An arginine on one strand of the target, a trypsin-like peptidase domain-containing protein from Gammaproteobacteria, puts a positive charge among the leucines, isoleucines and valine of this binding site. The binder is a nanobody (VHH). The structures are computed, as is every verdict on whether a mutation raises, lowers or preserves binding; nothing is measured.

Target sequence: IGRAAPAVVNVYNRGLNTNSHNQLEIRTLGSGVIMDQRGYIITNKHVINDADQIIVALQDGRVFEALLVGSDSLTDLAVLKINATGGLPTSPIN

Starting nanobody: QVQLVESGGGLVQAGGSLRLSCAASGSINPLFLMGWYRQAPGKQRELVAAILLGGKTKYADSVKGRFTLSRDNAKNTVYLQMNSLKPEDTAVYYCNVDDGRDYWGQGTQVTVSS

Numbering runs sequentially along each chain, without an antibody scheme. Mutations are always in the binder, and "the parent" is the best design so far.

## Design 1: F32W and K56N

Following F32W and K56N, predicted affinity falls far below the parent's. In the parent, CDR1 Phe32 rests on target Ile55 and Val63, while CDR2 Lys56 lies against target Leu16 and forms a salt bridge with Asp52. The variant has no reliably modelled complex. Tryptophan may be too large for that patch, and asparagine gives up the charge pair, but their effects can't be separated.

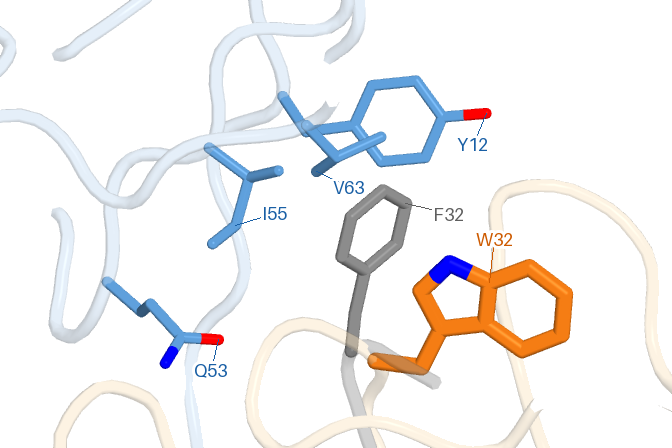
F32W laid onto the parent's pose, with the old side chain gray, the new one orange, and target Tyr12, Gln53, Ile55 and Val63 blue. Here and below, any dashes link polar atoms that lie close in one sampled model; the text follows the consensus of the predictions, so the two can differ.

## Design 2: L33W and D98Y

For the L33W and D98Y variant, the computed strength of binding shrinks sharply. Both original residues engage target Arg14: CDR1 Leu33 sits against it and Leu24, and CDR3 Asp98 forms salt bridges with it and Arg27. No dependable binding mode emerges afterwards. Two large aromatics plausibly crowd the arginine while removing its countercharge.

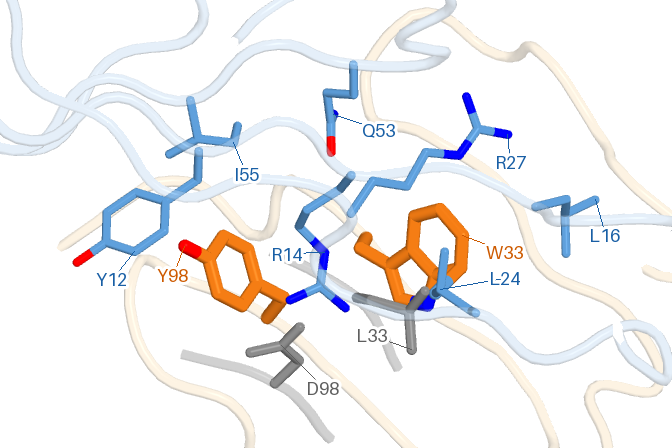
L33W and D98Y near target Arg14, Leu24 and Arg27.

## Design 3: I28H and T57I

With I28H and T57I, the nanobody is predicted to rank far below the parent as a binder. CDR1 Ile28 has no consistent target contact, and CDR2 Thr57 only grazes target Leu16, yet the variant can't be placed with confidence. The contacts don't explain this loss.

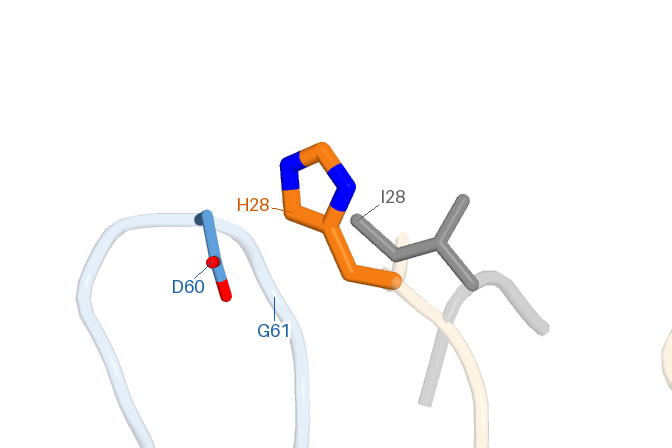
I28H near target Asp60 and Gly61.

## Design 4: L52F

L52F is expected to make a much looser binder than the parent. CDR2 Leu52 nestles among target Arg14, Leu16 and Asp52, and with phenylalanine the complex becomes uncertain. Since both side chains are hydrophobic, shape is the likely problem: a rigid, flat ring may not fit where a branched leucine does.

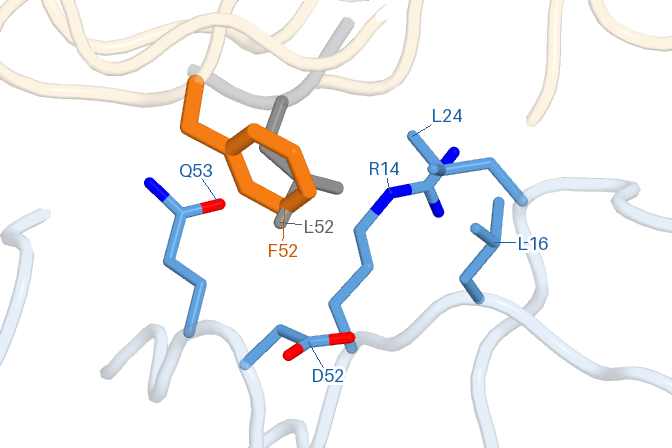
L52F among target Arg14, Leu16, Leu24, Asp52 and Gln53.

## Design 5: T57A

Relative to the parent, T57A seems to strongly disfavor complex formation in the prediction. No trustworthy pose remains, which is hard to explain from Thr57's faint contact with target Leu16. Perhaps trimming the side chain removes support for CDR2.

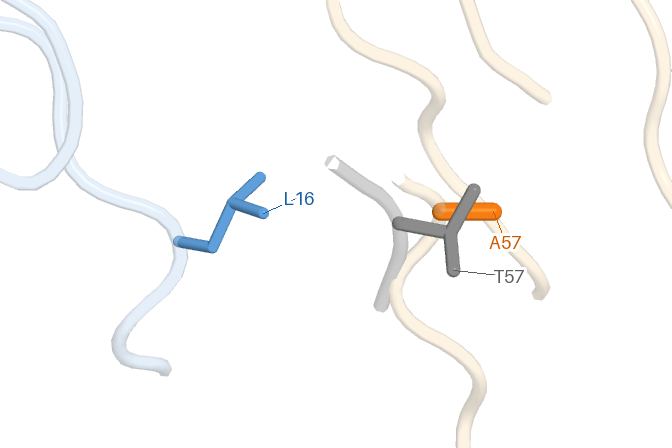
T57A laid onto the parent's pose beside target Leu16.

## Design 6: I28T

When I28T is introduced into the parent, modelled binding is left essentially unchanged. Neither side chain holds a contact with the target. In the binder's framework, Glu46 gains a hydrogen bond to target Asn22, while Tyr37 loses one to the backbone of target Leu24, possibly an even trade. The starting design remains the parent.

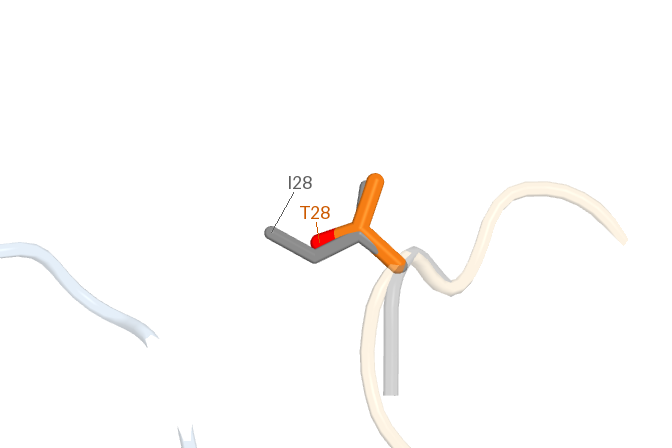
I28T with the parent laid onto the new pose and no target residue close enough to draw.

## Design 7: F32L and G54S

Following F32L and G54S, predicted affinity increases over the parent's. Binder Leu32 keeps the contacts with target Ile55 and Val63, adds Glu65, and makes a backbone hydrogen bond to Gln53. CDR2 position 54 merely goes from brushing target Gln53 to brushing Glu65. Elsewhere, binder Asn29 gains a hydrogen bond to the backbone of target Val63, and binder Leu52 loses its packing against target Arg14.

The smaller leucine may let CDR1 settle closer to the strands, though neither mutation is tested alone. Both are carried forward.

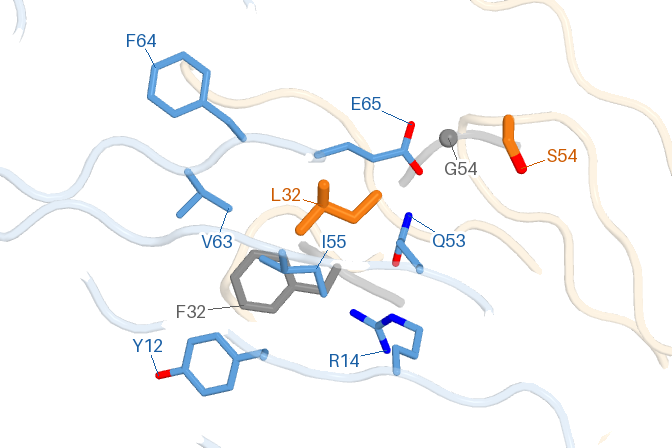
F32L and G54S with target Gln53, Ile55, Val63 and Glu65.

## Design 8: K58W and G100Y

For the K58W and G100Y variant, predicted binding strength shrinks greatly. In CDR2, Trp58 keeps lysine's contact with target Leu16 and adds Thr18. In CDR3, where Gly100 hardly reaches target Val63, Tyr100 lies against Tyr12, Ala57 and Val63 and hydrogen bonds to Tyr12. However, framework Leu47 loses its backbone-to-backbone hydrogen bond with target Asn22. Accommodating the rings may shift the binder, so added contacts need not mean a better fit.

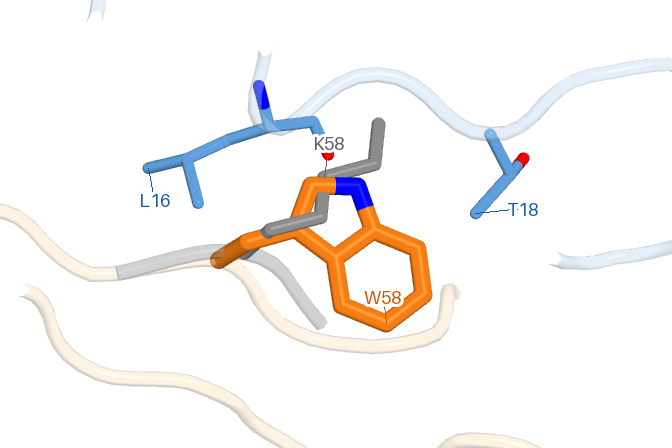
K58W beside target Leu16 and Thr18.

## Design 9: L32R and L53F

With L32R and L53F, the design is computed to rank far below the parent. Arg32 gives up leucine's packing and backbone hydrogen bond and only skims target Arg14, a like charge. In CDR2, Leu53 rests on target Glu65, whereas Phe53 just brushes Gln53. CDR1 appears to rearrange: its Leu31 now meets target Arg14 and Ile55, and its Asn29 loses the bond to target Val63. A charge probably suits the hydrophobic patch poorly, but L53F may share the blame.

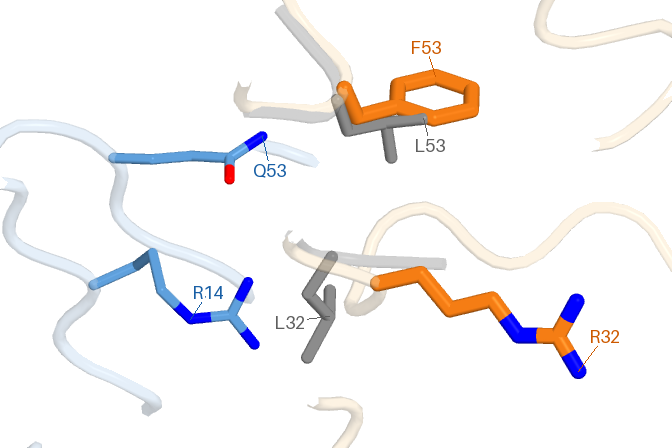
L32R and L53F near target Arg14 and Gln53, with the parent laid onto the new pose.

## Design 10: L52E and S54N

L52E with S54N is predicted to give a far looser binder than the parent. Binder Leu52 contacts target Leu16, Asp52 and Gln53, while binder Ser54 is marginal; the variant has no convincing pose. Glutamate would replace hydrophobic packing with a negative charge beside target Asp52, a plausible cause that this pair doesn't isolate.

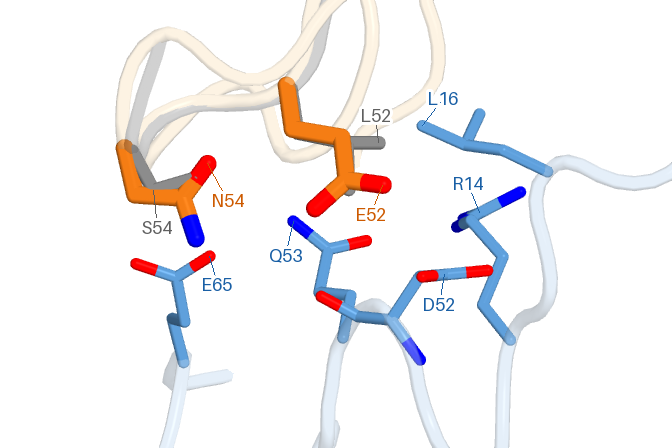
L52E and S54N laid onto the parent's pose near target Leu16, Asp52, Gln53 and Glu65.

## Design 11: L31F and T57M

Relative to the parent, L31F and T57M seem to favor the modelled complex. Like the leucine it replaces, CDR1 Phe31 has no steady partner on the target, and Met57 touches target Leu16 as lightly as threonine does. The contacts don't account for the gain, which might come from how the loops are supported. Both mutations join the parent.

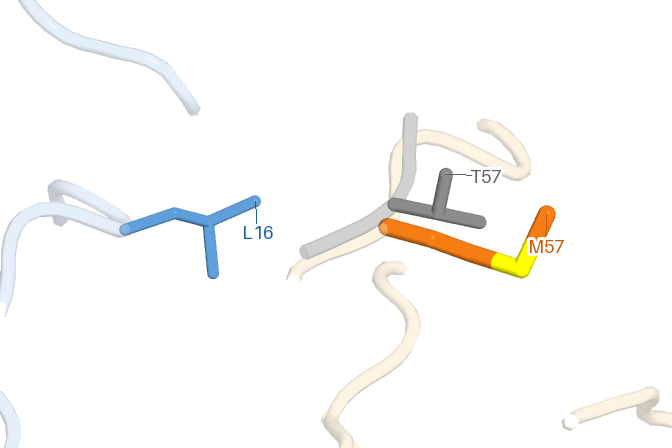
T57M beside target Leu16.

## Design 12: L52M

When L52M is introduced, predicted binding is weakened. Met52 keeps target Asp52 and Gln53 but trades Leu16 for Leu24. The effects spread: binder Leu32 reaches target Phe64, binder Ser54 makes a backbone hydrogen bond to target Glu65, and binder Lys58 forms a salt bridge with target Asp52. Meanwhile, binder Lys56 stops packing against that aspartate, and binder Asn29 loses its hold on target Arg62 and Val63. The losses apparently outweigh the gains, suggesting again that leucine's shape matters.

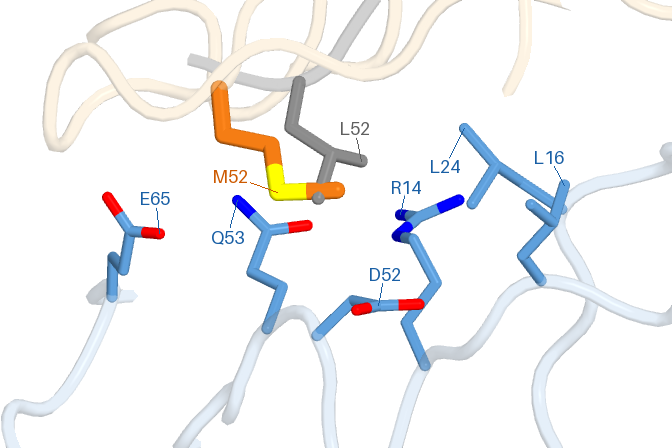
L52M among target Leu16, Leu24, Asp52 and Gln53.

## Design 13: L32N

Following L32N, computed affinity drops steeply from the parent's. In this parent, Leu32 sits against target Ile55 and Glu65, with its backbone bonded to Gln53. Asparagine is similar in size but yields no reliable complex, which suggests that the spot needs a nonpolar side chain.

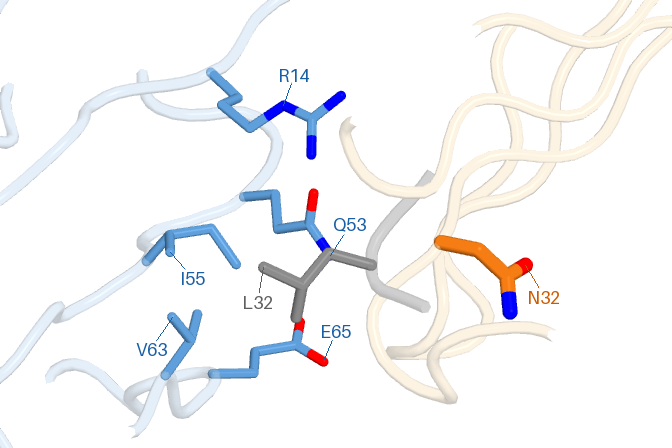
L32N near target Gln53, Ile55, Val63 and Glu65.

## Design 14: K58W

For K58W alone, the expected strength of binding shrinks drastically. Lys58 lies along target Leu16, and with tryptophan the binder's placement becomes uncertain. A slim, flexible chain seems to suit this spot better than a bulky ring. This mutation could be enough to explain design 8.

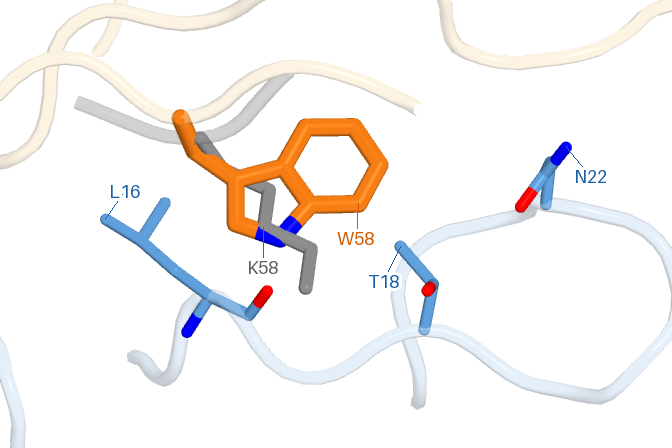
K58W laid onto the parent's pose near target Leu16, Thr18 and Asn22.

## Design 15: K58W and G100Y

With K58W and G100Y, now on the parent carrying Phe31 and Met57, the binder is again predicted to rank far lower. The parent's contacts at these positions are with target Leu16 and, faintly, Val63, and this time no credible pose replaces them. Tyrosine doesn't rescue K58W, and its effect alone remains unknown.

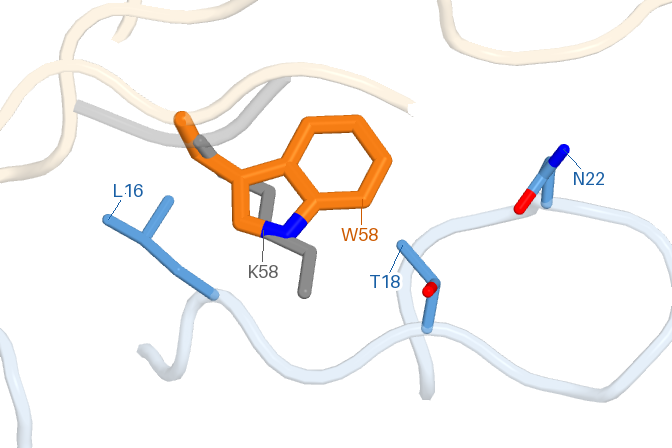
K58W laid onto the parent's pose, with target Leu16, Thr18 and Asn22.

## Design 16: L32E

L32E is expected to make the nanobody a much looser binder than the parent. No well-defined complex is found. Glutamate would put a negative charge where leucine meets the target's hydrophobic Ile55 and acidic Glu65, probably incurring both a desolvation cost and repulsion.

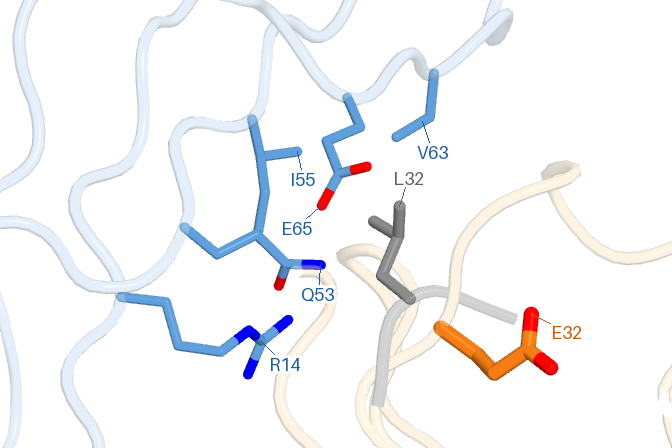
L32E laid onto the parent's pose near target Gln53, Ile55, Val63 and Glu65.

## Design 17: G100L

Relative to the parent, G100L is predicted to favor complex formation. Glycine only grazes target Val63, whereas Leu100 covers Tyr12, Ile55 and Val63. Burying this hydrophobic surface, next to the patch used by binder Leu32, apparently outweighs the loss of a backbone hydrogen bond from framework Arg45 to target Gln23. As the sole change, G100L gets the credit, and it is carried forward.

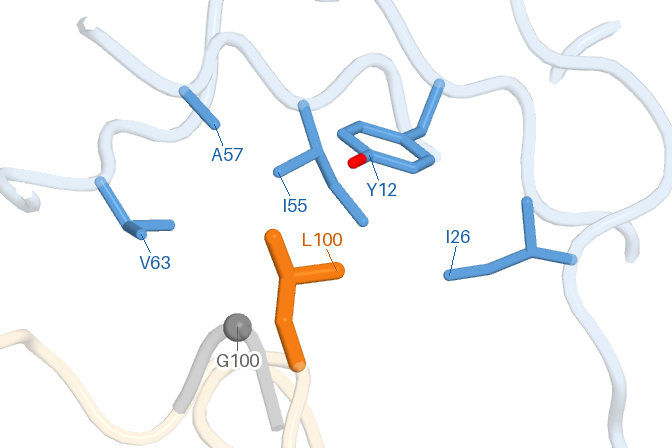
G100L with target Tyr12, Ile26, Ile55, Ala57 and Val63.

## Design 18: D98R

When D98R is introduced into the parent, modelled binding is severely weakened. Asp98 forms a salt bridge with target Arg14, and reversing its charge leaves no dependable pose. The likely reason is that attraction turns into repulsion, though the extra bulk may also count.

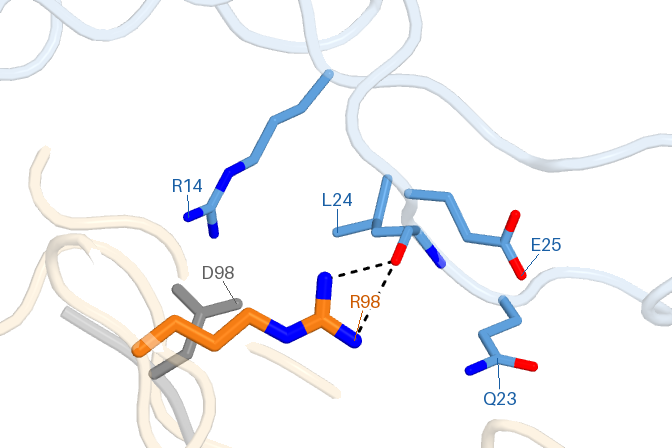
D98R near target Arg14, Gln23, Leu24 and Glu25.

## The best design and what the target wants

Design 17 is the best overall, carrying L31F, F32L, G54S, T57M and G100L. It is predicted to bind far better than the starting nanobody, and its interface is modelled with confidence.

Final sequence: QVQLVESGGGLVQAGGSLRLSCAASGSINPFLLMGWYRQAPGKQRELVAAILLSGKMKYADSVKGRFTLSRDNAKNTVYLQMNSLKPEDTAVYYCNVDDLRDYWGQGTQVTVSS

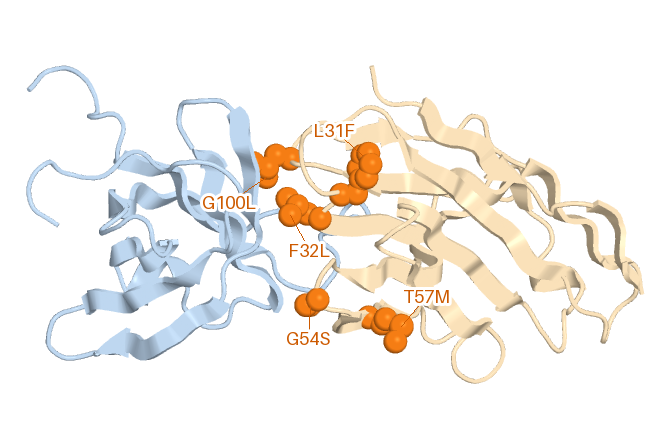
The whole final complex, with the target pale blue, the binder pale orange, and side chains that differ from the start as orange spheres.

The predictions favor leucines at binder positions 32 and 100, which together cover target Tyr12, Ile55 and Val63, and another at 52 against target Leu16, Asp52 and Gln53. They also favor giving target Arg14 an acidic partner in binder Asp98, with Leu33 alongside.

Around that core, binder Asn29 hydrogen bonds to the target backbone at Gly61 and Val63, and framework Tyr37 does so at target Leu24. Binder Leu47, Leu53, Lys56 and Lys58 add packing. Phe31 and Met57 are favored as a pair, for reasons the contacts don't show.

The predictions argue against polar or charged side chains at binder position 32, phenylalanine or methionine at 52, alanine at 57, tryptophan at 58 and a positive charge at 98. Every design that adds an aromatic ring at a packing position fares much worse, although many carry a second mutation. Medium-sized aliphatic side chains look like the best match for this site's hydrophobic surface.